Side-chain swaps in an antibody Fv modelled against the anti-sigma F factor antagonist

The target is the anti-sigma F factor antagonist of Bacillota, a protein that helps regulate sporulation. The site combines a strand near its N-terminus with one face of a helix and the loop that follows.

Target sequence: MSAMECELVGQSLIVRLSGELDLVAAARFKETVEELLDRRPIRHLYVNLSQVTFVDSAFLGSLFGRYRRISREGGRVGVIGVPPQVRSALELSGVFRTMEEFRTEEEALSAGGAGRGAGEGAV

Starting Fv: VH: QVQLVQSGAEVKKPGASVKVSCKGSGYTFEKYYIHWVRQAPGQRLEWIGEIWPEFNARYYNQKFKGRVTLTVDISASTAYMELSSLRSEDTAVYYCARELKGEDGSKLLDVWGQGTLVTVSS VL: DVVMTQSPLSLPVTPGEPASISCRSSQSPPNSNGEKYLNWYLQKPGQSPQLLIYGASNRFSGVPDRFSGSGSGTDFTLKISRVEAEDVGVYYCMQMGGYPDTFGQGTKVEIK

Antibody residues carry the prefix H: or L: for the heavy or light chain and are numbered sequentially along each chain; target residues have no prefix. All structures and changes in binding described here are computed predictions rather than experimental observations.

In the starting model, CDR-H2 lies across the strand and helix, while H:E50, H:E99 and L:D101 form salt bridges around R39 and R40. Each step makes one swap in the baseline, the best design up to that point.

Step 1, H:R58→K, is predicted to be neutral, and the baseline stands. The CDR-H2 arginine forms a salt bridge with E5 but also sits near the positive R16. Lysine only grazes C6, E7 and L8, so the loss of an attraction may be offset by relief from a repulsion.

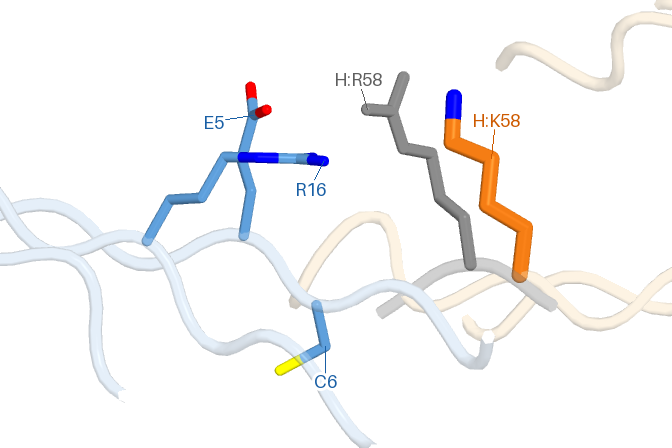
H:R58→K with target E5, C6 and R16; in the close-ups, the old side chain is gray, the new one orange and target residues blue. Here and below, any dashes link polar atoms that lie close in one sampled model; the text follows the consensus of the predictions, so the two can differ.

In step 2, H:Y33→H, predicted affinity falls and the swap is dropped. The CDR-H1 tyrosine rests against R39. The histidine variant cannot be placed reliably on the target, which leaves the structural cause open.

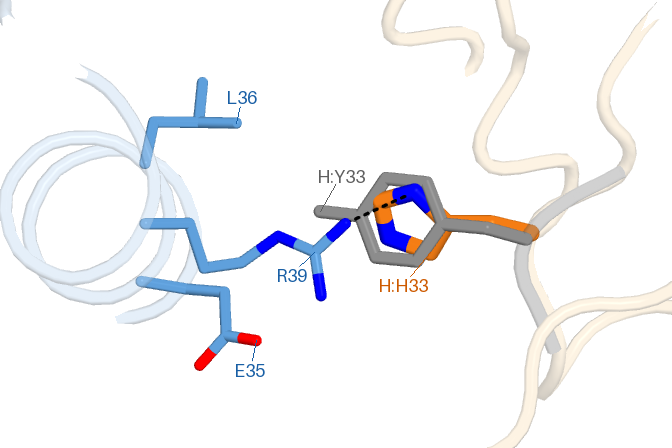
H:Y33→H with target E35, L36 and R39.

With H:E50→D in step 3, predicted affinity rises sharply. Aspartate at this CDR-H2 position bridges to R39 and R40 as glutamate does, but is one methylene shorter, and the Fv shifts. H:E54 gains a salt bridge to R28, while H:R58 loses its bridge to E5, H:A57 leaves C6 and H:Y59 leaves L36. The shorter acid may hold the arginines in a way that lets the whole loop sit better. This design becomes the baseline.

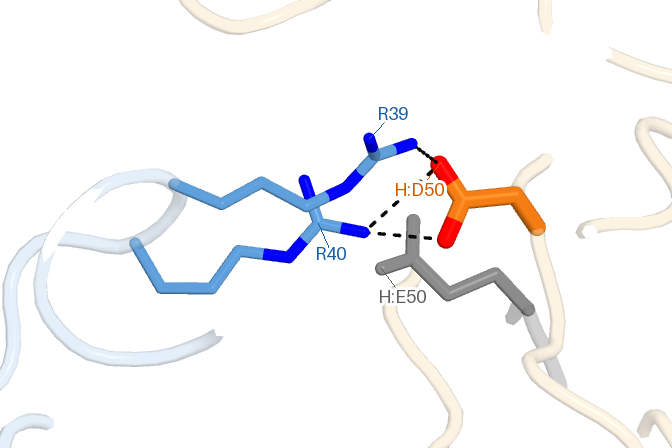
H:E50→D with target R39 and R40.

Step 4, H:E99→Y, is predicted to be strongly deleterious and is rejected. The CDR-H3 glutamate forms a salt bridge with R39 that an uncharged ring cannot replace. That loss is a plausible cause, although the variant's position on the target is uncertain.

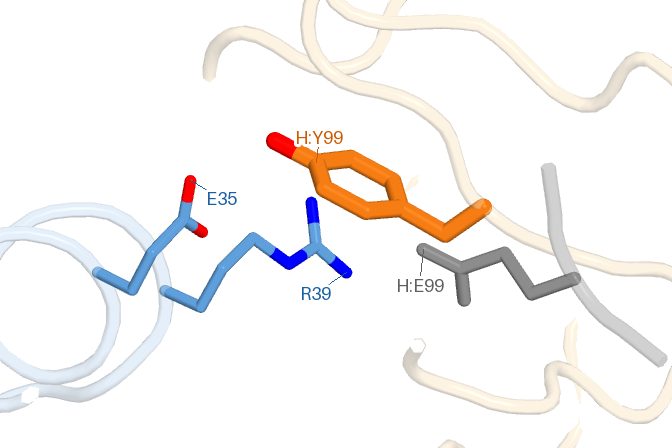
H:E99→Y with target E35 and R39.

Step 5, L:Y37→F, leaves predicted affinity essentially unchanged. Neither ring at this CDR-L1 position makes a persistent contact with the target, which probably explains why the hydroxyl is dispensable. The baseline keeps tyrosine.

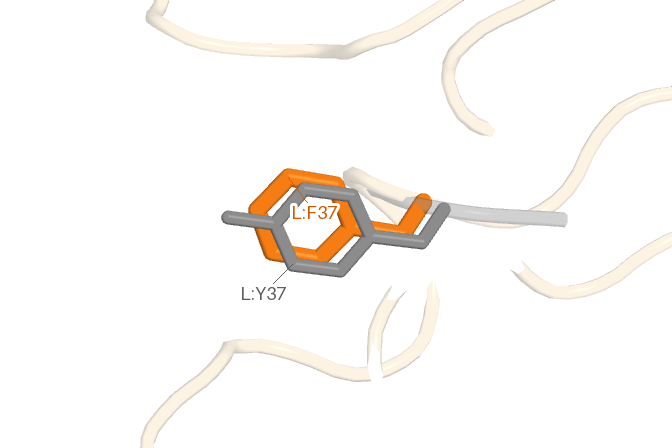
L:Y37→F, with no target residue near enough to be drawn.

In step 6, H:N56→D, predicted affinity decreases steeply. The CDR-H2 asparagine lies against E5 and hydrogen-bonds to it, whereas aspartate loses E5 and only brushes C6. Repulsion between the carboxylates is a likely explanation. New contacts from L:Y99 to R39 and R40 do not compensate, and asparagine stays.

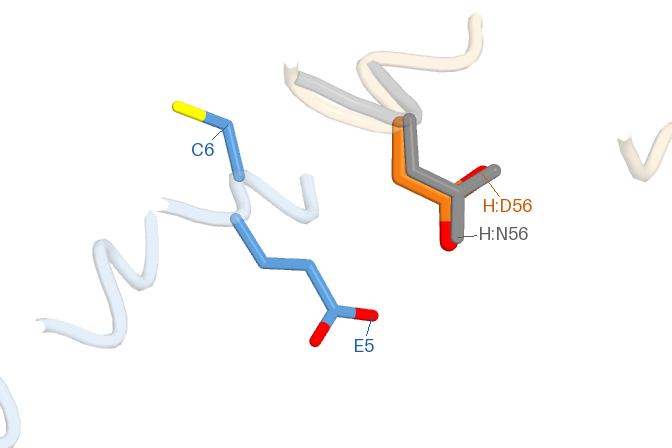
H:N56→D with target E5 and C6.

Step 7, H:F55→H, lowers predicted affinity greatly and is discarded. In the baseline, this CDR-H2 phenylalanine nestles among M4, R28 and T32, and its backbone hydrogen-bonds to that of C6. Histidine keeps R28 and T32 and adds a hydrogen bond to T32, but gives up M4 and the backbone bond. The Fv moves, so that H:R58 bonds to C6 instead, H:W52 and H:A57 leave L36, and H:E54 parts from R28. A polar ring appears ill suited to this partly nonpolar patch.

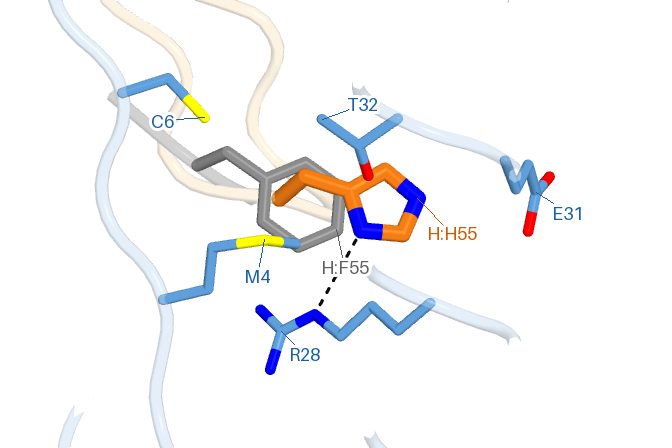
H:F55→H with target M4, C6, R28, E31 and T32.

Step 8, H:A57→V, is predicted to be highly deleterious, so alanine is retained. Alanine touches L36 from CDR-H2, and valine reaches C6 as well. However, the Fv is displaced and the backbone bond between H:F55 and C6 breaks, suggesting that there is too little room for a branched side chain.

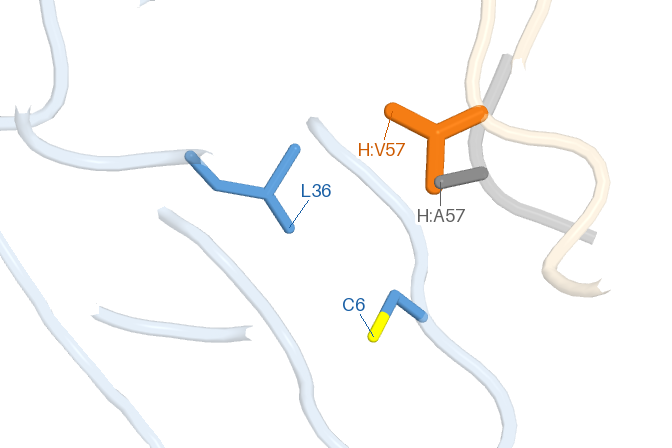
H:A57→V with target C6 and L36.

With H:F55→S in step 9, predicted affinity decreases and the baseline is unchanged. Serine holds only T32, losing M4, R28 and the backbone bond to C6. As the Fv shifts, a bridge from H:R58 to E5 appears and the one from H:E54 to R28 disappears. Lost nonpolar surface probably contributes, though the contacts do not settle why serine costs less than histidine.

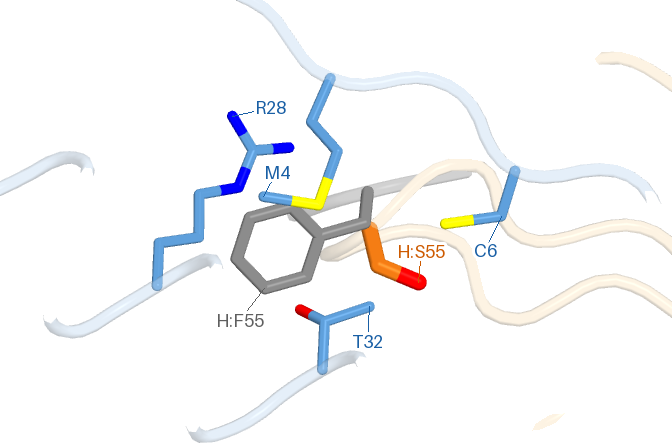
H:F55→S with target M4, C6, R28 and T32.

In step 10, H:Y59→H, predicted affinity falls sharply, and tyrosine stays. The CDR-H2 tyrosine spans L8 and R40, whereas the smaller histidine reaches only L8. In the rearranged complex, H:D50 loses its bridge to R39, H:W52 leaves T32, and H:E54 approaches the similarly charged E31. The larger ring seems to brace the Fv between the target's strand and loop.

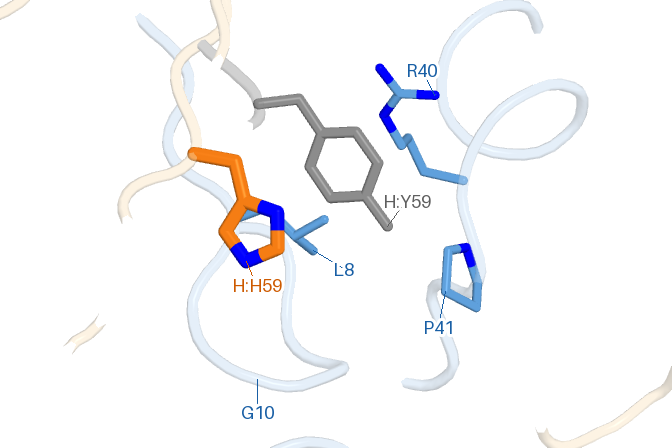
H:Y59→H with target L8, G10, R40 and P41.

Step 11, H:Y33→W, brings a large decrease in predicted affinity and is set aside. In the current baseline, tyrosine hydrogen-bonds to E35 as well as lying against R39. Tryptophan keeps R39 and adds L36 but lacks the bond to E35. Elsewhere, L:Y99 and L:D101 engage R40, while the positive H:K107 also comes near it. Extra contact surface apparently cannot replace a well-placed hydrogen bond.

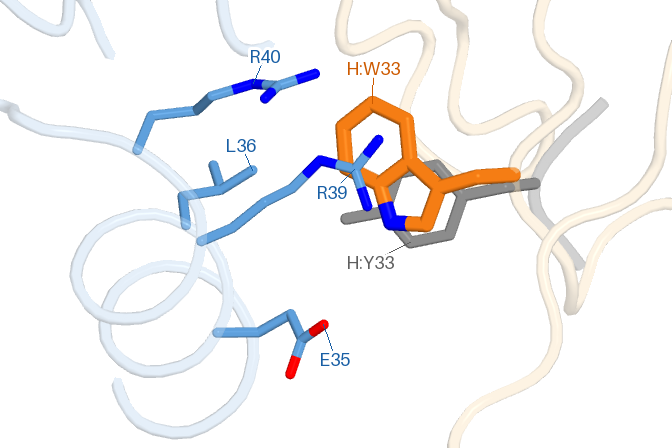
H:Y33→W with target E35, L36, R39 and R40.

Step 12, H:K107→L, is predicted to be strongly deleterious, and lysine is kept. The CDR-H3 lysine sits close to the positive R39, and leucine, which only skims that residue, removes the apparent repulsion. Yet the Fv shifts, gaining strand contacts through H:A57 and H:R58 while losing the links from H:Y33 to E35 and from H:E54 to R28. The cost may lie in this rearrangement, since local charge does not explain it.

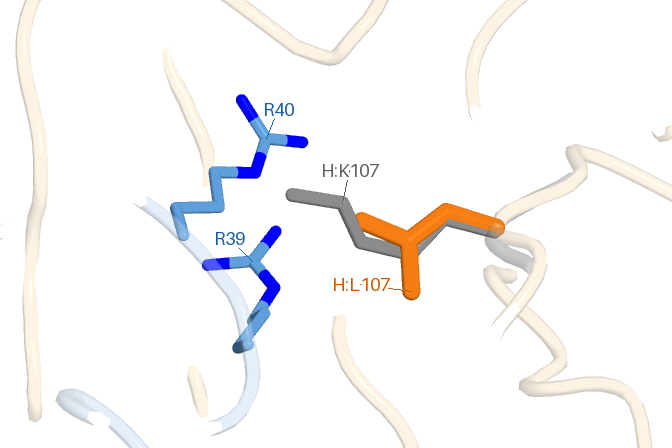
H:K107→L with target R39 and R40, the previous binder superimposed on the new pose.

Step 13, H:F55→Y, is predicted to be neutral and is not carried forward. Tyrosine preserves the packing against M4, R28 and T32 and the backbone bond to C6. The bridge from H:E54 to R28 is lost, which suggests that it is not the main reason for the earlier gain or losses that accompany it.

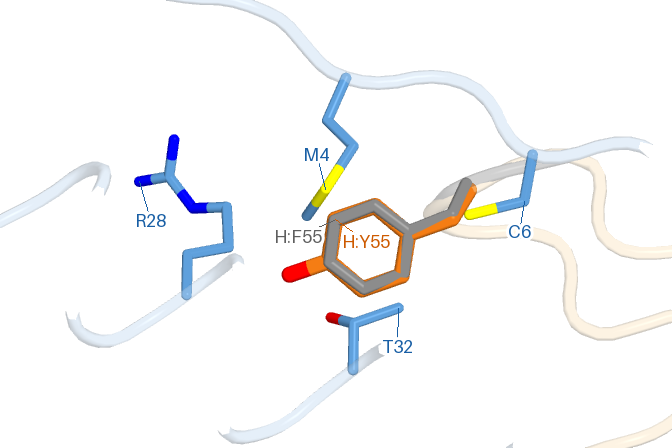
H:F55→Y with target M4, C6, R28 and T32.

With H:Y33→F in step 14, predicted affinity falls steeply and the baseline stands. Phenylalanine still lies against R39, and L:Y99 picks up P41, but the hydrogen bond to E35 is gone. Because only the hydroxyl is removed, this swap points most directly to that bond as the reason tyrosine outperforms the other rings.

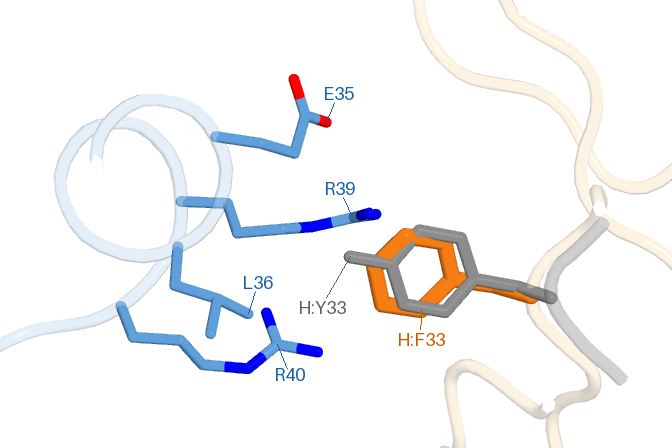
H:Y33→F with target E35, L36, R39 and R40.

Step 15, H:F55→V, is predicted to be beneficial and gives a new baseline. Valine lets go of R28 and packs against C6, while keeping M4, T32 and the backbone bond to C6. H:Y33 also gains packing against E35. Taken with histidine, serine and tyrosine, this suggests that the position needs nonpolar contact with M4 and an intact backbone bond, but no aromatic ring.

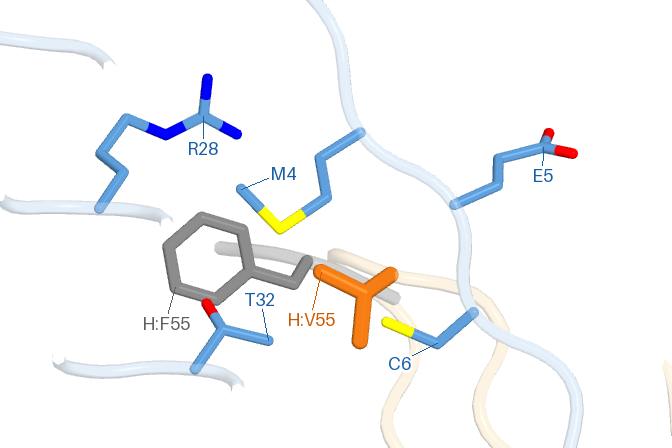
H:F55→V with target M4, E5, C6, R28 and T32.

The best design overall carries H:E50→D and H:F55→V. Its predicted affinity is far above that of the starting Fv, and its interface is modelled with confidence.

Final Fv: VH: QVQLVQSGAEVKKPGASVKVSCKGSGYTFEKYYIHWVRQAPGQRLEWIGDIWPEVNARYYNQKFKGRVTLTVDISASTAYMELSSLRSEDTAVYYCARELKGEDGSKLLDVWGQGTLVTVSS VL: DVVMTQSPLSLPVTPGEPASISCRSSQSPPNSNGEKYLNWYLQKPGQSPQLLIYGASNRFSGVPDRFSGSGSGTDFTLKISRVEAEDVGVYYCMQMGGYPDTFGQGTKVEIK

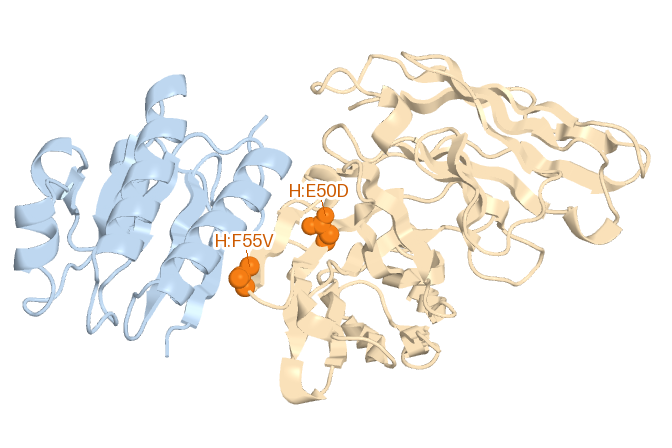
The final complex, with the target pale blue, the binder pale orange and the side chains changed by H:E50→D and H:F55→V as orange spheres.

The predictions favor an interface carried by the heavy chain, with complementary charges along the target's helix and loop. R39 and R40 are best met by acids: the short H:D50 reaches both, and H:E99 also pairs with R39. E35 takes a salt bridge from H:K101 and a hydrogen bond from H:Y33, whose hydroxyl appears decisive. H:W52 covers T32, E35 and L36, although neither it nor H:K101 is tested by a swap.

Toward the strand, the models prefer a compact hydrophobic residue at H:55 that preserves the backbone bond to C6, a neutral amide at H:56, a small alanine at H:57 against L36, and tyrosine at H:59 across L8 and R40. Conservative swaps at H:58 and L:37 make little difference. The predictions disfavor histidine or serine at H:55, an acid beside E5, added bulk at H:57, histidine at H:59, other rings at H:33, and tyrosine in place of the acid at H:99. They also favor keeping H:K107 over leucine, despite the like charge nearby.